User: The target is a DUF1805 domain-containing protein.

Target sequence: MVVYVSLSIIVVKLIKQEGKKFFGIKVDLGNAPLLIIKGESGYVMCGYLNINVAEKLGDIAAMVRGVKTIDEILDKEIYAVTSKAKELGIREGMKVHEILKLL

Starting nanobody, numbered sequentially: QVQLVESGGGLVQAGGSLRLSCAASGFTSNDYTAYWYRQAPGKEREWVAAIGSDGSLTRYADSVKGRFTISRDNAKNTVYLQMNSLKPEDTAVYYCNVASRDRSGKLQHYWGQGTQVTVSA

The predicted pose of the binder on its target:
């Protein structure tokens, strides 16, 4: 007996807030998902990505942790930010939905 | 103590331009993010633009991108909104908003009184 399992490896979700569009991206890596919300020039990353690399590249980036779905990211507190994100007013302890327009 | 005063609003024909100013006083540093919001009669207040503390990073609502430019002069503690190619739907009271941390480190939002922009057909 052959059993086929169809998996959605990549999911892209449109998020609209305050007159702007953002894309939530989920990649199923097996044990946990890779999760990003991408804006015009900035993004929110999950723990799979390296914030120190984002810093060296000059990215506008913030990191959250403990998320399994794209929607969970919006209500999570930011725990790390790049220096460029700080210049734009993105700070640790803020919730992602509060700063989404700055991405 | 902290005070934001908007100016530069007025009546203008469609296709015209206006420059709004927001004079900020009472802040101990330029380390704040500044925003423009607007509110049309009977509508919810909506975000228009944002500018980071050193002025090099800006963001715009899709409805105004390409037409409006936010800028700041930190020597004068003033934030500007250059509005070009104005449309009747840009008619609103425009508000300056500043996000700054207080002495305890808590993020505070300060609002100005608003300035009326009216765009006639």
């Amino acid at each position: 007996m052959v059993v086929y399992v169809s998996l959605s490896i990549i999911v892209v979700k449109l998020i609209k807030q305050e007159g702007k569009k953002f894309f939530g991206i989920k990649v199923d890596l097996g044990n946990a998902p890779l999760l990003i919300i991408k804006g015009e020039s900035g993004y929110v990353m999950c723990g799979y990505l390296n914030i120190n690399v984002a810093e060296k590249l000059g990215d506008i980036a913030a990191m959250v942790r403990g998320v399994k779905t794209i929607d969970e990211i919006l209500d999570k507190e930011i725990y790390a930010v790049t220096s460029k994100a700080k210049e734009l007013g993105i700070r640790e302890g803020m919730k992602v939905h509060e700063i989404l327009k700055l991405l | 103590q902290v005070q934001l005063v908007e100016s530069g609003g007025g009546l203008v024909q469609a296709g015209g331009s206006l420059r709004l100013s927001c004079a900020a006083s009472g802040f101990t540093s330029n380390d704040y993010t500044a925003y423009w919001y607007r509110q049309a009669p009977g509508k919810e207040r909506e975000w228009v633009a944002a500018i980071g503390s050193d002025g090099s990073l800006t963001r715009y609502a899709d409805s105004v991108k390409g037409r409006f430019t936010i800028s700041r002069d930190n020597a004068k503690n003033t934030v500007y909104l250059q509005m070009n190619s104005l449309k009747p739907e840009d008619t609103a009271v425009y508000y300056c908003n500043v996000a700054s941390r207080d002495r305890s480190g808590k993020l505070q939002h300060y609002w100005g009184q608003g300035t009326q922009v009216t765009v006639s057909a």

All structures and binding effects here are computed, not measured.

The first trial makes binder substitutions D31N, T33Q and Y35F. On the target, D31 forms a salt bridge with R91, T33 hydrogen-bonds to L88's backbone, and Y35 contacts K101. Is this a predicted gain or loss for binding?

Reply: Seemingly a large loss, with no reliable pose. Removing the salt bridge may contribute, but no substitution is isolated. The starting design remains the template, our running best.

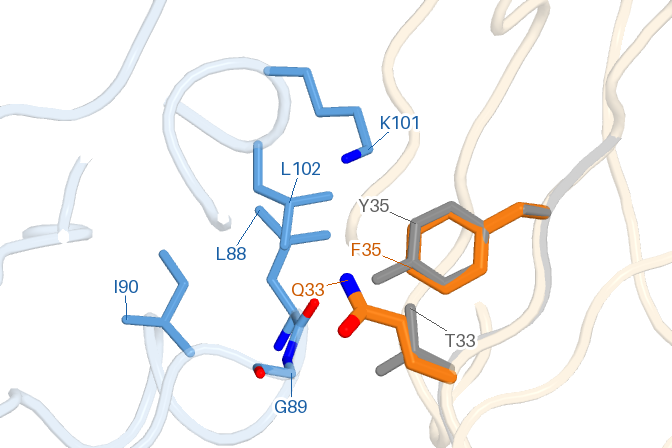
T33Q and Y35F overlaid on the template's pose near target L88 and K101, with old side chains gray, new ones orange and target residues blue. The close-ups each come from a single predicted structure, whose polar contacts are dashed; the text goes by what most predictions agree on, which may be fewer bonds.

User: In CDR2, D54 sits near the target's like-charged E87, S56 grazes E87, and L57 contacts target I60 and L88. In which direction do D54N, S56G and L57I push predicted binding?

Reply: It stays about level, so the template stands. N54 hydrogen-bonds to target E87, I57 adds K84, and G56 makes no lasting contact. These contacts don't explain the lack of improvement.

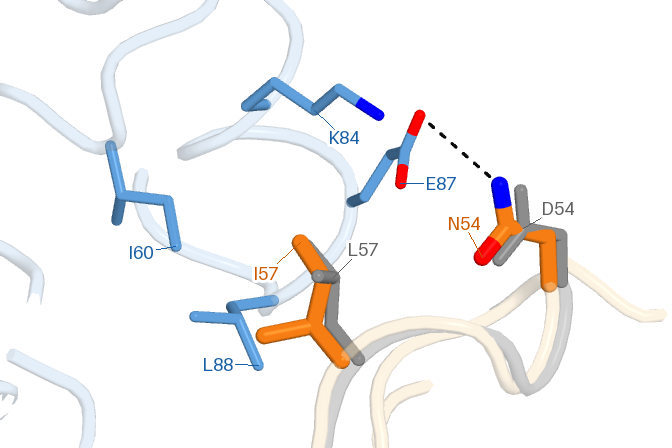
L57I and D54N beside target I60, K84, E87 and L88.

User: A99, in CDR3, has no stable target contact. How would A99L change modelled engagement?

Reply: It strengthens engagement and joins the template. L99 rests against target G89, plausibly filling space beside a residue with no side chain. T33 gains contacts with target E87 and G89, Y35 trades target K101 for a hydrogen bond to L88's backbone, and S53 loses its backbone bond to E87.

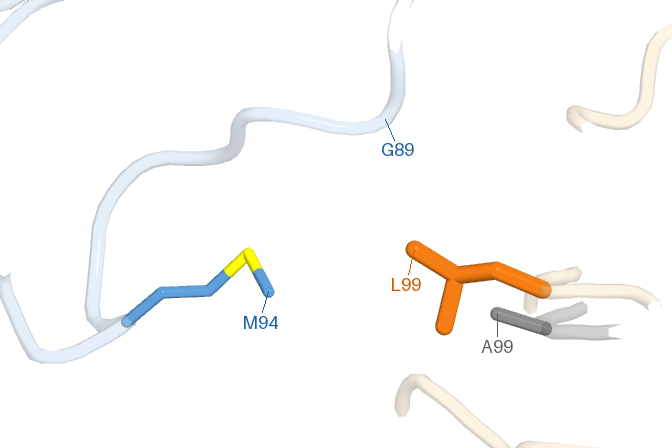
A99L beside target G89 and M94.

User: Y35 and R59 both contact target L88 and L102, hydrogen-bonding to their respective backbones, while D54 neighbours target E87. State whether Y35I, D54K and R59F together look favourable for predicted binding.

Reply: Strongly unfavourable, with no dependable pose. Lysine could complement E87, but isoleucine and phenylalanine side chains cannot make those hydrogen bonds, which may matter more.

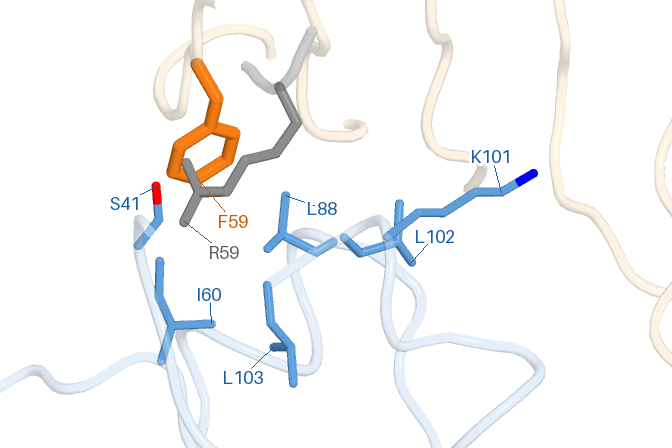
R59F near target L88 and L102.

User: L57 lies against target I60, K84, E87 and L88. Is L57S a predicted gain or loss?

Reply: Seemingly a large loss; no convincing pose emerges. Serine is probably too small and polar to cover the hydrophobic I60 and L88.

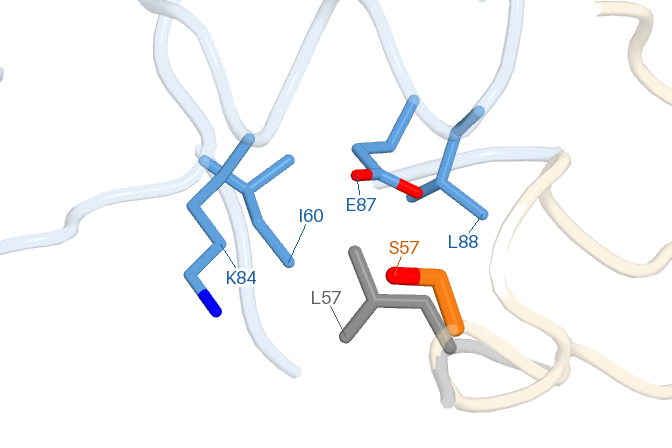
L57S overlaid on the template's pose near target I60 and L88.

User: G52 brushes target E87 and L88, and S53 brushes E87. Which way do G52I and S53R push predicted binding?

Reply: Sharply downward, leaving the placement uncertain. The added bulk may crowd CDR2 against the target, though either substitution could be responsible.

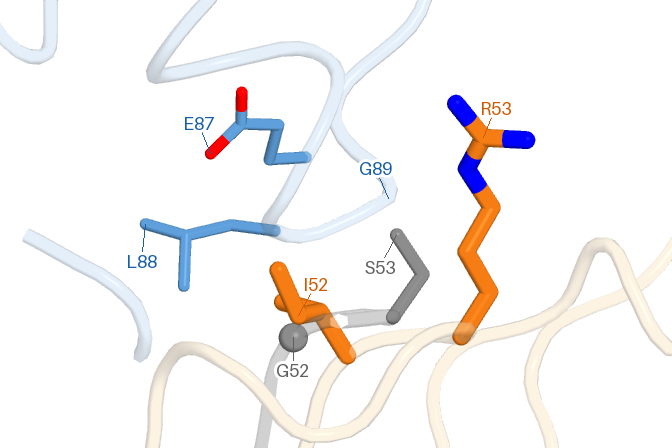
G52I and S53R near target E87, L88 and G89.

User: R59 contacts target L88 and L102 and bonds to L102's backbone. How would R59D change modelled engagement?

Reply: It weakens engagement greatly, and no pose is trustworthy. Aspartate likely lacks both the reach to cover those leucines and the donor groups to bond a backbone carbonyl.

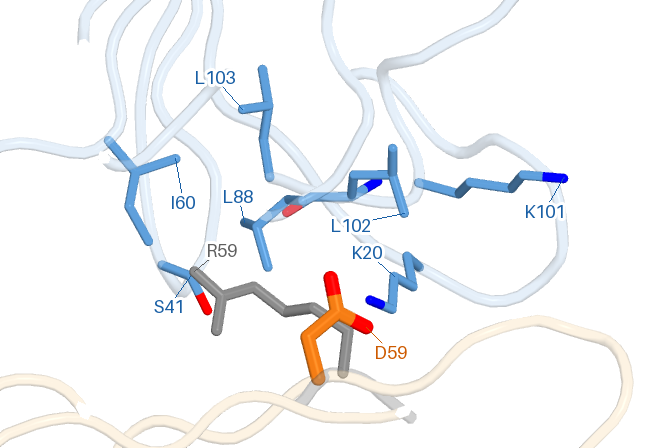
R59D near target L88 and L102.

User: N30 has no regular target contact, T33 hydrogen-bonds to the backbone of target E87 and G89 and contacts L88, and S53 grazes E87. Are N30G, T33S and S53N predicted to be favourable?

Reply: Favourable, and all three enter the template. N53 forms a backbone-to-backbone hydrogen bond with target E87, S33 only skims E87 through G89, and G30 makes no lasting contact. A smaller residue 33 may let CDR2 settle closer, but the credit cannot be divided.

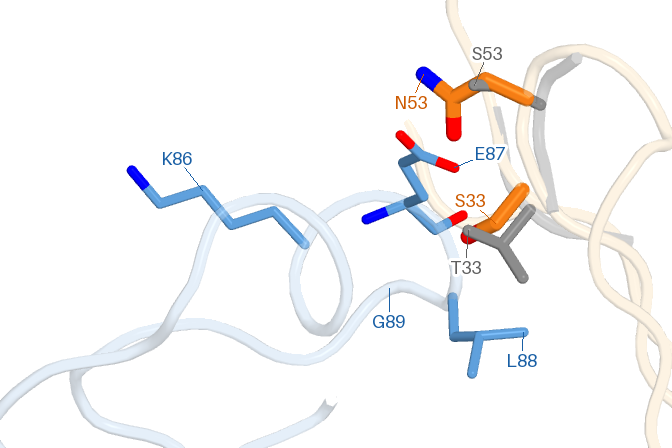
T33S and S53N beside target E87, L88 and G89.

User: Consider G52N, R59Y, L99F and L107Y. On the target, G52 skims E87 and L88, R59 holds L88 and L102, L99 meets G89, and L107 meets R91. A predicted gain or loss?

Reply: Seemingly a large loss, without a credible pose. Losing R59 might suffice, although the larger residues elsewhere could also crowd the interface.

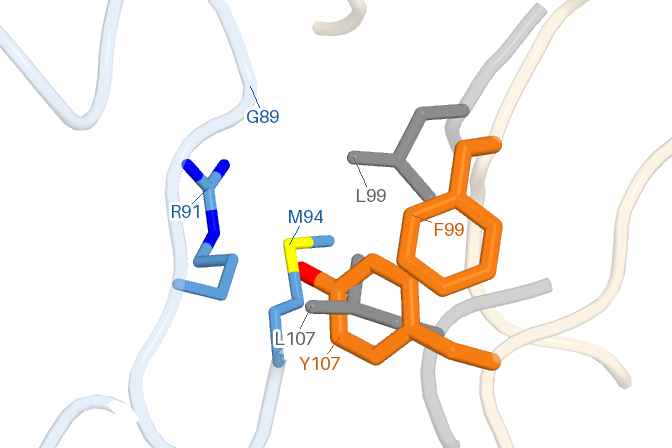
L107Y and L99F overlaid on the template's pose near target G89, R91 and M94.

User: Those template contacts still apply. In which direction do G52S, R59S and L107V push predicted binding?

Reply: Steeply downward, with no reliable placement. These residues are modest in size, so losing arginine's reach is a plausible cause, though it isn't isolated here.

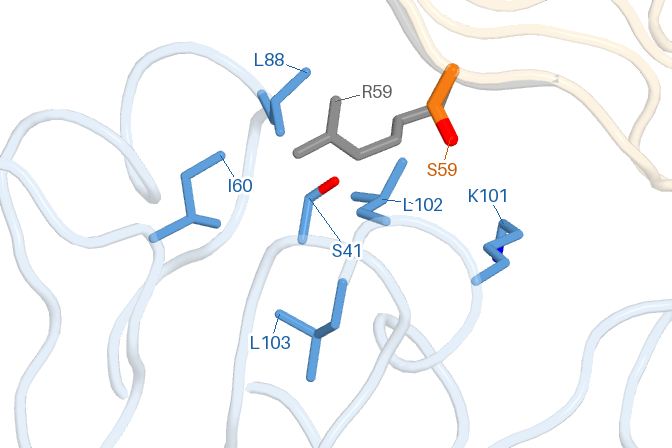
R59S overlaid on the template's pose near target L88 and L102.

User: S33 skims target E87 through G89, L57 covers target I60, K84, E87 and L88, and L107 meets R91. How would S33G, L57Y and L107Y change modelled engagement?

Reply: They weaken it greatly, leaving the pose unresolved. Tyrosine may be too bulky at 57, but the other substitutions could share the blame.

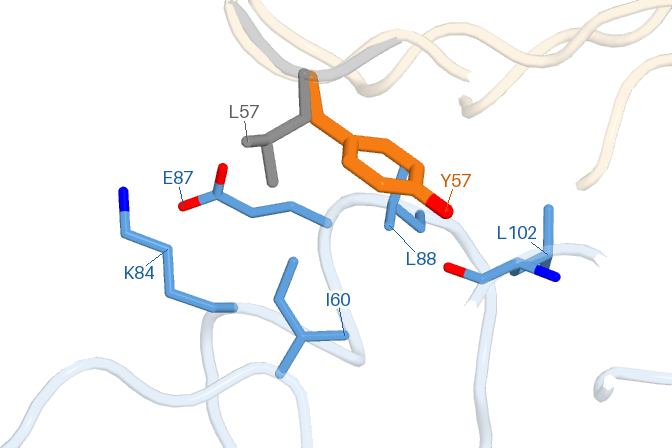
L57Y overlaid on the template's pose near target I60 and L88.

User: S33 lightly touches target E87 through G89, and N53 bonds backbone-to-backbone with E87. State whether S33A and N53S look favourable for predicted binding.

Reply: Favourable, and both join the template. A33 nestles against target L88, which plausibly suits a nonpolar methyl group. S53 keeps the backbone bond, so that bond doesn't require asparagine. L57 loses contact with target E87.

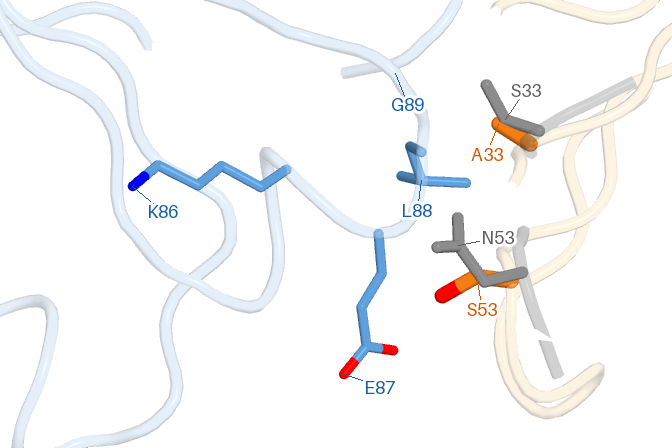
S33A and N53S beside target E87 and L88.

User: R59 still lies across target L88 and L102, bonding to the latter's backbone. Is R59G a predicted gain or loss?

Reply: Seemingly a large loss, with no believable pose. Glycine introduces no negative charge, so the R59D result probably reflects more than aspartate's charge: arginine's own contacts appear to matter.

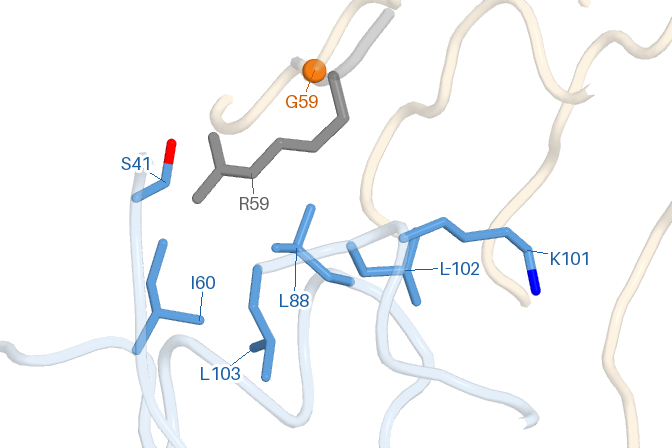
R59G near target L88 and L102.

User: I51 only grazes target E87. Which way does I51L push predicted binding?

Reply: Downward, so I51 stays. L51 has no consistent target contact, and A33 loses target L88, although D54 now touches E87. Isoleucine may help indirectly by supporting the loops' shape.

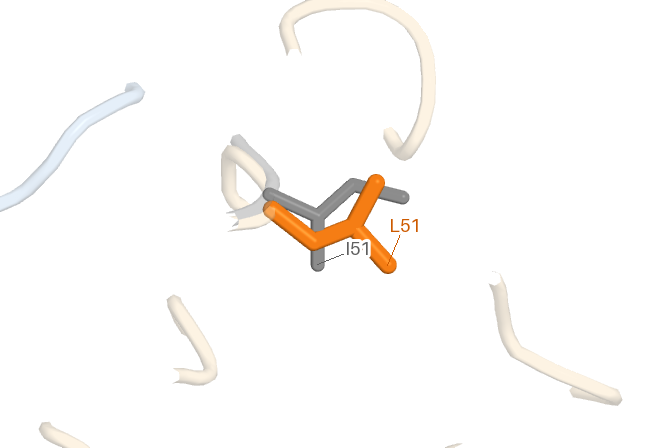
I51L, with no target residue close enough to be drawn.

User: G30 has no stable target contact. On the target, S53 bonds to E87's backbone, D54 sits near its negative charge, and L57 covers I60, K84 and L88. How would G30S, S53H, D54S and L57I change modelled engagement?

Reply: They strengthen it, and the template takes all four. H53 keeps the backbone bond and leans against target E87, S54 hydrogen-bonds to E87, and I57 reaches it too. S30 makes no lasting contact. Replacing repulsion with hydrogen bonds may help, but the earlier set containing D54N and L57I was neutral, so no single substitution earns the credit.

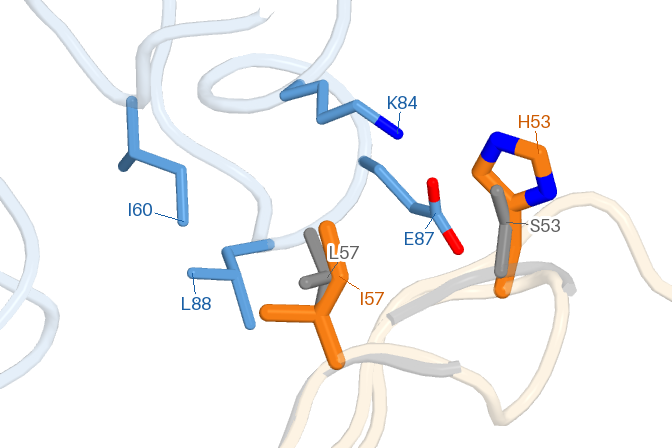
L57I and S53H beside target I60, K84, E87 and L88.

User: On the target, Y35 bonds to L88's backbone and contacts L102, S56 brushes E87, and L107 meets R91. Are Y35S, S56T and L107P predicted to be favourable?

Reply: Strongly unfavourable. T56 hydrogen-bonds to target E87, P107 touches R91 and M94, and L99 also reaches M94, but S35 loses its hold on the target. The missing tyrosine may outweigh those additions, though proline could also distort CDR3.

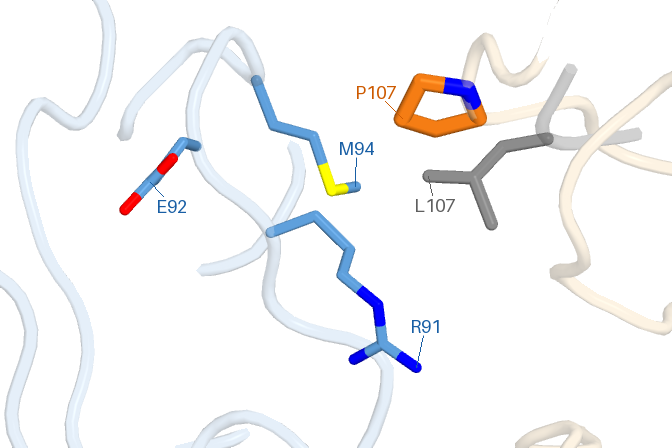
L107P beside target R91 and M94.

User: Which design is best overall, and what does this target want?

Reply: The best is the current template, carrying N30S, T33A, S53H, D54S, L57I and A99L. It is predicted to bind far better than the start, with a confidently modelled interface.

Its sequence: QVQLVESGGGLVQAGGSLRLSCAASGFTSSDYAAYWYRQAPGKEREWVAAIGHSGSITRYADSVKGRFTISRDNAKNTVYLQMNSLKPEDTAVYYCNVLSRDRSGKLQHYWGQGTQVTVSA

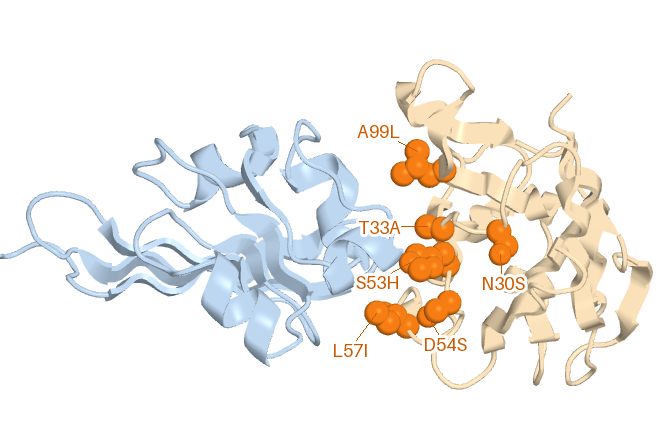
The final complex, with the target pale blue, the binder pale orange and side chains that differ from the start as orange spheres.

The predictions favour a binder gathered around target E87, L88, G89 and L102. The clearest preferences are arginine at binder position 59, spanning both leucines and bonding to L102's backbone; leucine or isoleucine at 57, covering target I60 and L88; and leucine rather than alanine at 99, against target G89.

Combined substitutions give weaker support for a small residue at 33, tyrosine at 35 to bond with target L88's backbone, and histidine at 53 with serine at 54 around target E87.

The predictions argue against replacing R59, putting serine at 57, or swapping I51 for leucine. Enlarging G52 and replacing Y35 or L107 also look risky, though these appear only alongside other substitutions.